Fitting a helical minibinder to ribosomal protein bL21

The chemical problem at this site on large ribosomal subunit protein bL21, from Thermotogae, is that greasy and charged groups lie side by side. Aliphatic and aromatic side chains on the strands and an adjoining loop are interspersed with lysine, arginine and glutamate, so a binder has to cover nonpolar surface while leaving charges either paired or in water. All the structures here are models, and every outcome is a prediction from scoring them, with nothing measured.

Target sequence: MYAIIEASGKQYKVEEGITLFTEKLKDFAEGDQVVFDRVLLLKDDSGVKVGKPYLENVKIVGKVVRHGRGKKIRVVKFRPRKNYHRVKGHKQWFSEVLIEKIEY

Starting binder, 70 residues: GEERFLEYLEALRELAIRFRNGLRFIRRVLEEEIREEGEGAREEKDRIFEEYKRNYEEHLRRLAEAERQQ

Modelled complex:
């Protein structure tokens, strides 16, 4: 069973029990519950539910484990001219979120 | 007016970008499943992808219709 969600303009494939690294969740402290409700698709044992574009009755419940910084969210290619690490700053805030429950 | 029309075009552009990003991500997930399950799964995964694409296109069409009627 998994879901595909949209958060802060990015997509993630999530399952219960995984840890997700997102862009910093500004209004949440460590230990806080967070709910993701922009769910694009859900697959379970009975089949696949496809959003229009979001599923209305699906919630992803997570817990903020910590906030951190010093890691850059980037894609590195063999083509150096497309290497963004030289163009962007060094400090990216992120949130580590434990996915506790997919409710539907 | 022209200003309202330009704001409408920018909103549609933003939605189209989100749509494109969502399509790419879902296609990637489904292609990974085909690799794991074998090419026999391709027809089912392609139907799921086309359903998502159709749903989002309909969503964009409905939003465009609502804007014209305001």
């Amino acid at each position: 069973m998994y879901a595909i969600i949209e958060a802060s303009g990015k997509q993630y494939k999530v399952e219960e029990g995984i840890t997700l690294f997102t862009e910093k969740l500004k209004d949440f402290a460590e230990g806080d519950q967070v709910v993701f409700d922009r769910v694009l698709l859900l697959k379970d044992d009975s089949g696949v539910k496809v959003g229009k574009p979001y599923l209305e009755n699906v919630k992803i419940v997570g817990k903020v484990v910590r906030h951190g910084r010093g890691k850059k969210i980037r894609v590195v290619k063999f083509r150096p001219r497309k290497n963004y690490h030289r163009v962007k700053g060094h400090k990216q805030w992120f949130s580590e979120v434990l996915i506790e429950k997919i409710e539907y | 007016g022209e200003e309202r029309f330009l704001e409408y075009l920018e909103a549609l552009r933003e939605l189209a970008i989100r749509f494109r990003n969502g399509l790419r991500f879902i296609r990637r997930v489904l292609e990974e499943e085909i690799r794991e399950e074998g090419e026999g799964a391709r027809e089912e995964k392609d139907r799921i992808f086309e359903e998502y694409k159709r749903n989002y296109e309909e969503h964009l069409r409905r939003l465009a219709e609502a804007e014209r009627q305001q």

The binder presents two helices. From the first, Phe25, Ile26 and Val29 gather around target Ile4, while Arg18 forms a salt bridge with target Glu6. The second runs along target Val48 and Val50 to the loop carrying Lys52 and Pro53. Each variant is made from the best design so far, which I call the parent sequence.

I26S with Y52L scores below the starting design, which remains the parent sequence. In the first helix, Ile26 rests against target Ile4 and Leu40, whereas serine only grazes Ile4. In the second, leucine keeps the tyrosine's contact with target Val50. Lost nonpolar packing at position 26 is a plausible cause, but the two edits cannot be separated.

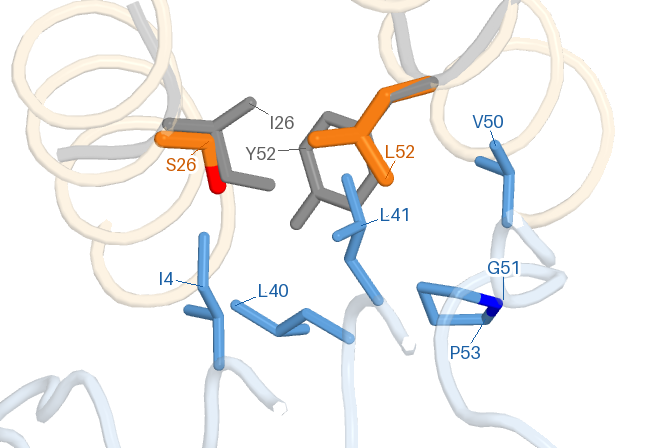
I26S and Y52L, with old side chains in gray, new ones in orange, and target Ile4, Leu40, Leu41, Val50, Gly51 and Pro53 in blue. Only one of the repeated predictions is pictured each time, with dashes for its possible hydrogen bonds; some don't hold up in repeat predictions, and the text doesn't count them.

G22A with E36R gives a predicted gain, and both first-helix edits are carried forward. Gly22 just brushes target Gln11, and alanine extends that light touch to Leu40. Glu36 has no lasting partner, while arginine puts a positive charge near target Lys13, hardly an obvious benefit. Binder Tyr52 also settles against target Gly51 and Pro53, hydrogen bonding to the proline's backbone. Alanine may steady the helix better than glycine, although this variant alone cannot assign the credit.

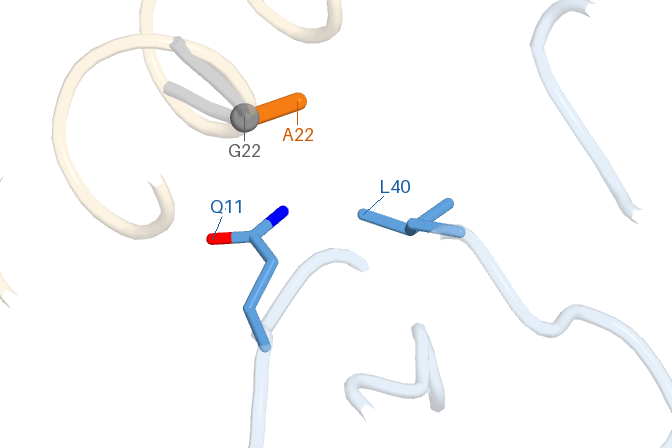
G22A beside target Gln11 and Leu40.

E2R leaves the ranking essentially unchanged and is not kept. At this end of the first helix, neither glutamate nor arginine engages the target, which probably explains why reversing the charge matters so little.

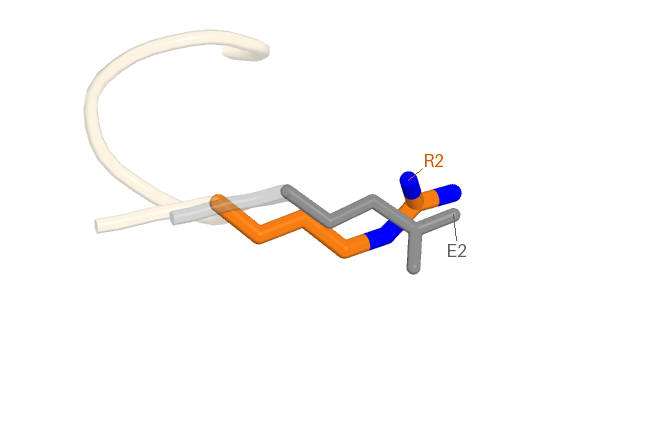
E2R, with no target residue near enough to draw.

E51D scores level with the parent sequence, so glutamate stays. Glu51, in the second helix, lies against target Val50, and aspartate, a methylene shorter, scarcely reaches it. That contact seems to contribute little.

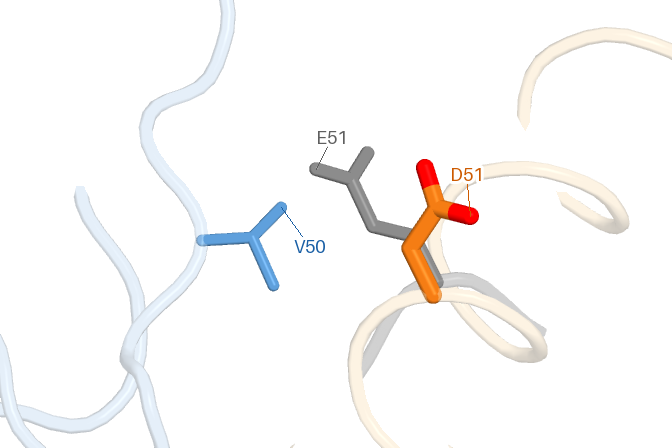
E51D next to target Val50.

With F25S, the modelled interaction gets weaker, and the edit is dropped. The phenyl ring projects from the first helix across target Ile4, Gln11, Tyr12 and Lys13. Serine retains only Gln11, to which it makes a hydrogen bond. A small polar contact, formed in competition with water, apparently cannot replace the surface that the ring covers.

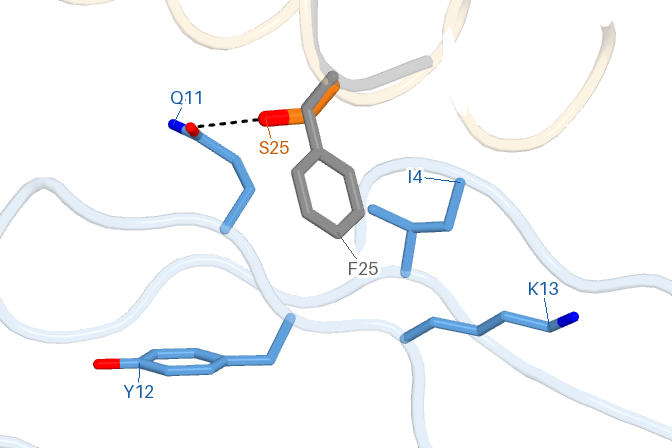
F25S with target Ile4, Gln11, Tyr12 and Lys13.

L15Q makes no appreciable difference to the prediction, and leucine is retained. In this parent sequence, neither side chain makes a persistent contact from its place on the first helix, so there is presumably little for a polar replacement to disturb.

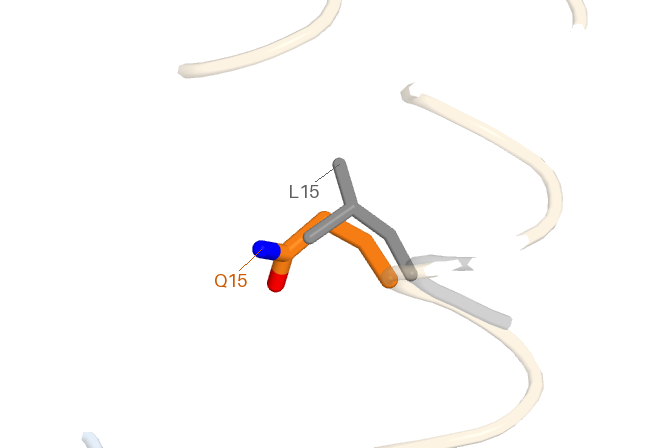
L15Q, with no target residue within drawing distance.

V29R is disfavored by the calculation and is discarded. Val29, on the first helix, nestles among target Tyr2, Ile4 and Lys13. Arginine keeps only Lys13 and brings a like charge up to it. The effects spread: binder Arg18 loses its hydrogen bond to target Tyr54, and binder Phe25 and Ile26 leave target Lys13 and Leu40, respectively. New packing by binder Leu15, Phe19 and Ala22 evidently does not compensate. I read this as a spot suited to a compact nonpolar group, though size and charge change together here.

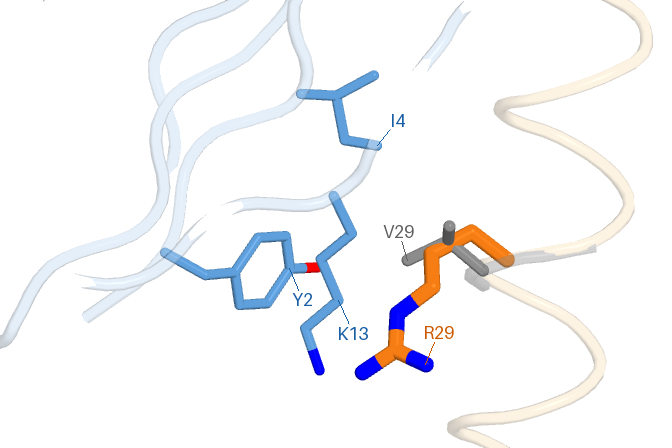
V29R among target Tyr2, Ile4 and Lys13.

R62H ranks alongside the parent sequence and is not adopted. Arg62, late in the second helix, only skims target Lys52, and histidine has no regular contact at all. The position looks peripheral.

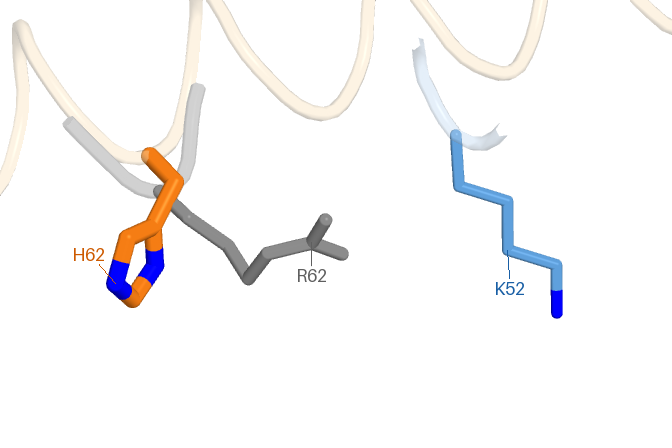
R62H near target Lys52.

F25L with R62E yields neither a predicted gain nor a loss, and the parent sequence stands. Leucine holds on to target Gln11 and Tyr12 but gives up Ile4 and Lys13, while Glu62 finds no partner. Binder Arg18 adds packing against target Gly9 and a backbone hydrogen bond to Gln11, binder Glu33 meets target Lys43, and binder Ile26 leaves target Leu40. Set beside the serine result, this suggests that position 25 needs hydrophobic bulk more than aromaticity, with the caveat that a second edit is present.

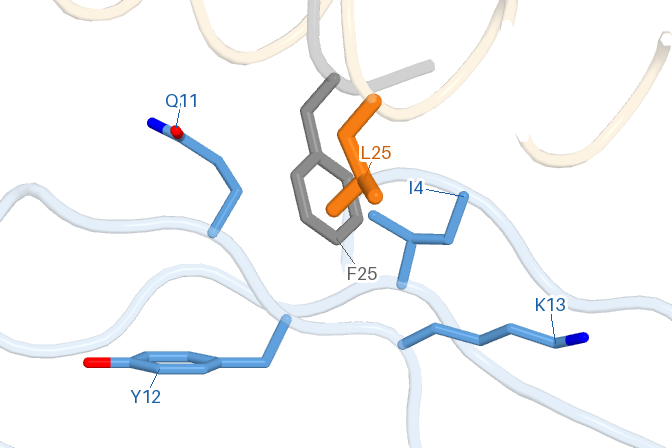
F25L with target Ile4, Gln11, Tyr12 and Lys13.

H59F scores above the parent sequence and is carried forward. Curiously, His59 in the second helix touches target Pro53, but phenylalanine makes no sustained target contact. The new contacts are on the first helix, where Leu15 now lies against target Pro53 and Tyr54, and Arg18 against target Glu6. Meanwhile binder Arg18 loses its hydrogen bond to target Tyr54, and binder Phe25 and Ile26 release target Lys13 and Leu40. The phenylalanine may alter how the helices sit together, but its own contacts do not explain the result.

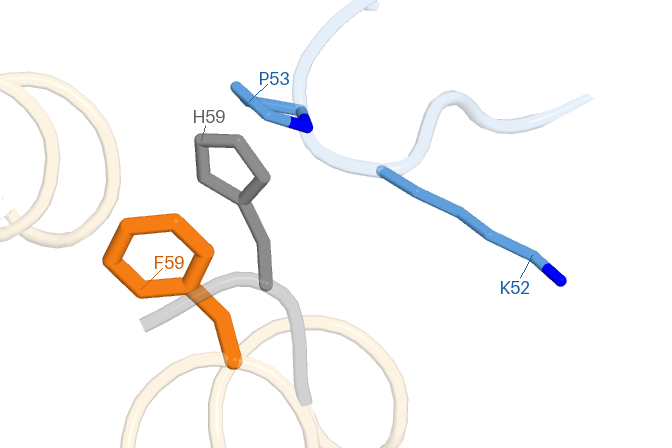
H59F with target Lys52 and Pro53.

R18M with A22R produces a large predicted loss, and neither edit survives. Methionine gives up the salt bridge and packing between binder Arg18 and target Glu6, and finds nothing in return. One helical turn along, Ala22 by now sits against target Leu40; arginine there keeps that contact, takes over the Glu6 salt bridge, reaches Gln11 and hydrogen bonds to Tyr54. Yet binder Leu15 and Phe19 come away from the target's Lys52 to Tyr54 loop, even as binder Phe25, Glu37 and Tyr56 pick up contacts. Simply having a partner for target Glu6 is thus not enough. The cost could come from removing Arg18, from crowding position 22, or from both.

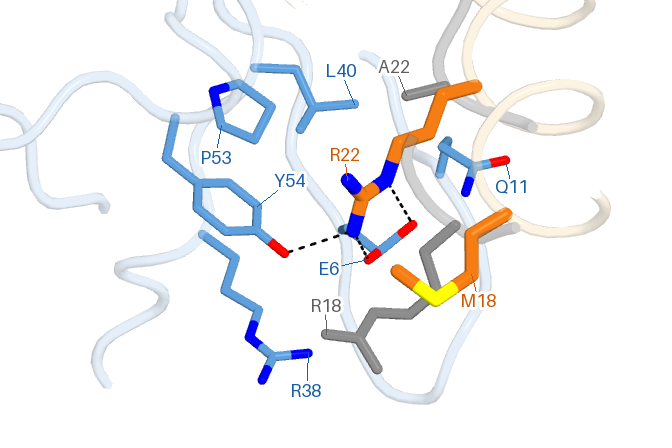
R18M and A22R with target Glu6, Gln11, Arg38, Leu40, Pro53 and Tyr54.

K45R is neutral in the calculation, so lysine stays. Either residue on the second helix places a positive charge near target Lys43. Binder Ile48 gains some packing against that lysine, but the electrostatic situation is much the same.

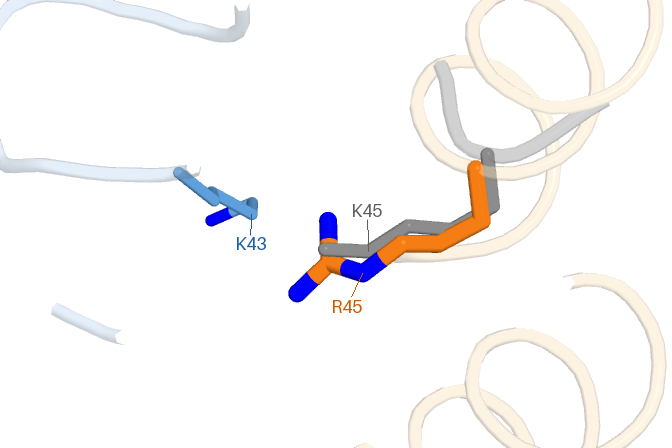
K45R beside target Lys43.

R36E scores about the same as the parent sequence, which keeps its arginine. Restoring glutamate removes the like charge near target Lys13 without creating a stable contact. Because this undoes half of the earlier G22A and E36R pair at no evident cost, Ala22 is the likelier source of that predicted gain.

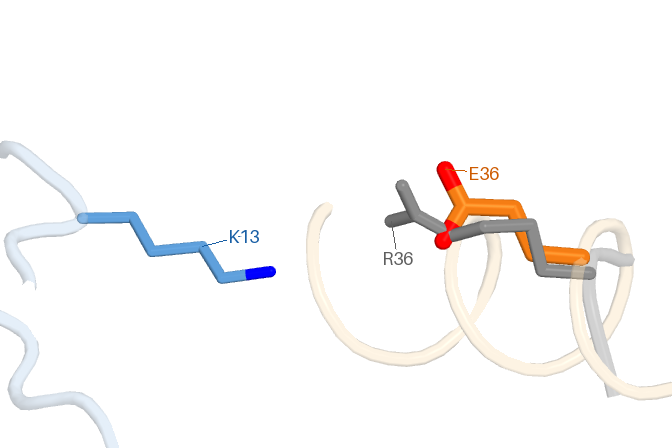
R36E near target Lys13.

L30F with I48F leaves the modelled interaction about as strong as before, and neither is retained. Leu30, on the first helix, makes glancing contact with target Tyr2, whereas phenylalanine leans on target Leu41. On the second helix, Phe48 meets target Val48 just as isoleucine does. Binder Val29 loses touch with target Lys13, so the added bulk appears merely to exchange one contact for another.

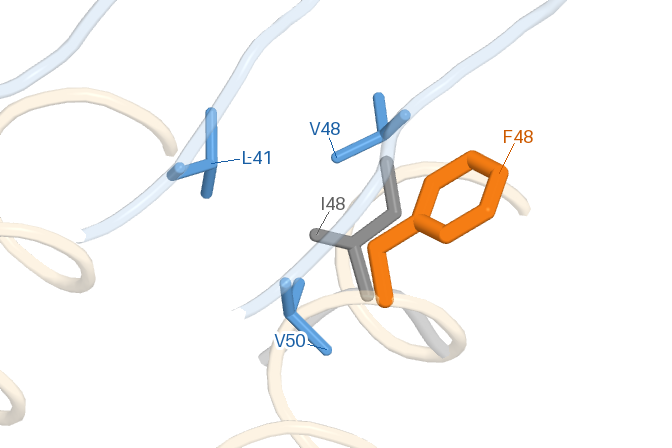
I48F with target Leu41, Val48 and Val50.

Y52F with R61E ranks no higher or lower, and the parent sequence is unchanged. Phenylalanine preserves packing against target Val50 and Pro53 but loses Gly51 and, lacking the hydroxyl, the hydrogen bond to the Pro53 backbone. Position 61, farther along the second helix, is out of contact with either charge. The hydrogen bond therefore looks dispensable.

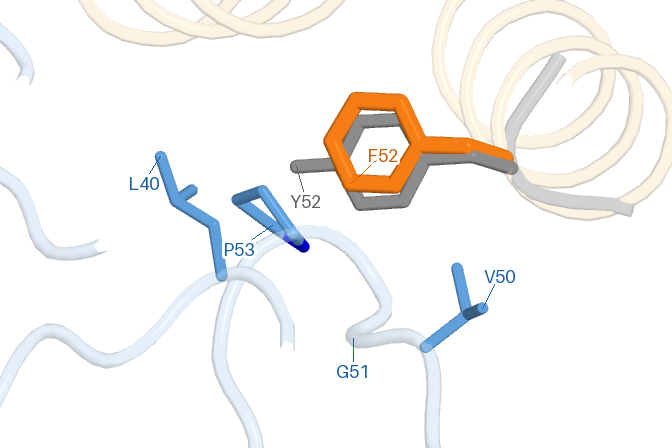
Y52F among target Leu40, Val50, Gly51 and Pro53.

E51M has no clear effect on the score and is set aside. Methionine spans target Val48 as well as the Val50 that glutamate touches, and binder Tyr52 gains contact with target Leu40. With aspartate, glutamate and methionine all scoring alike, this position seems fairly indifferent to length and charge.

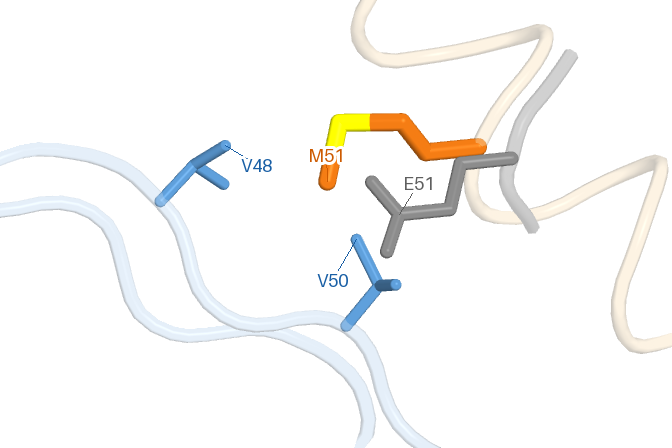
E51M alongside target Val48 and Val50.

F19W ranks lower, so phenylalanine remains. From the first helix, both rings lie against target Lys52 and Pro53, but with tryptophan present, binder Leu15 no longer reaches target Tyr54. The larger indole may disturb its neighbor's fit against the loop while adding no new partner itself.

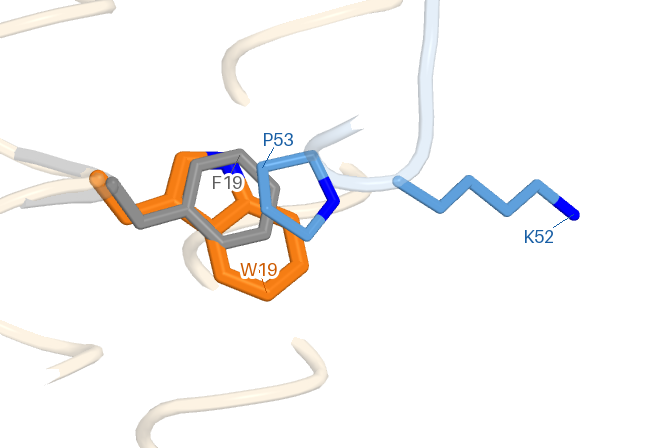
F19W with target Lys52 and Pro53.

L30Y with E33D comes out even with the parent sequence and is not taken up. In the first helix, Glu33 lies against target Tyr2 and hydrogen bonds to it. Tyr30 assumes both roles, where leucine had hardly made contact, and Asp33 instead forms a salt bridge with target Lys13. Binder Glu44 pairs with target Lys43 as binder Lys45 moves clear, binder Val29 loses target Ile4, and binder Tyr52 trades target Val50 for Leu40. This edge of the site seems to accept alternative polar arrangements.

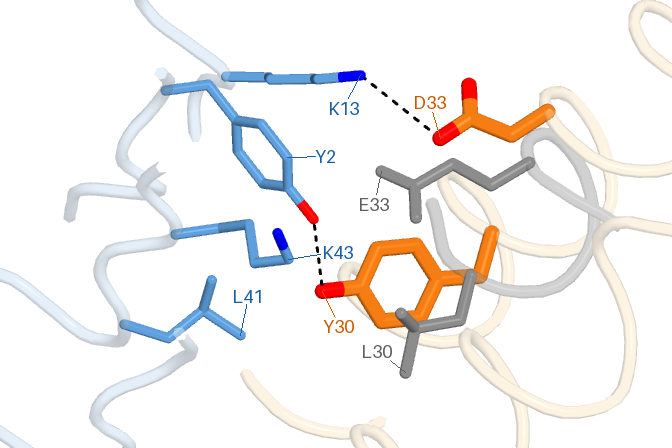
L30Y and E33D with target Tyr2, Lys13, Leu41 and Lys43.

The best design overall carries G22A, E36R and H59F. It ranks far above the start, and its interface is predicted with confidence.

Final binder sequence: GEERFLEYLEALRELAIRFRNALRFIRRVLEEEIRREGEGAREEKDRIFEEYKRNYEEFLRRLAEAERQQ

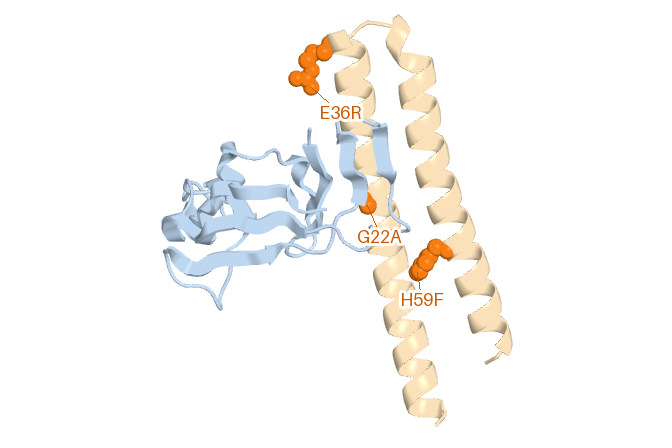
The final complex, with the target in pale blue, the binder in pale orange and the side chains changed by G22A, E36R and H59F as orange spheres.

The predictions favor a binder that lays a well-fitted nonpolar face across the target's strands. On the first helix, that means a bulky hydrophobe at position 25, phenylalanine or probably leucine, over target Gln11 and Tyr12, and a compact valine at 29 against target Ile4 and Lys13. Paired edits point, less firmly, to alanine at 22 beside target Leu40, isoleucine at 26 beside target Leu41, and arginine at 18 paired with target Glu6.

At the target's Gly51 to Tyr54 loop, the favored design uses binder Leu15, Phe19, Asn55 and an aromatic ring at 52, with Phe59 apparently helping indirectly. Binder Ile48 covers target Val48, and binder Glu33 hydrogen bonds to target Tyr2, though alternatives at both score similarly. The calculation argues against serine at 25, arginine at 29, tryptophan at 19, trimming 26 and 52 together, and especially moving the arginine from 18 to 22. Peripheral charge changes and extra bulk at binder positions 30, 48 and 51 bring no predicted advantage.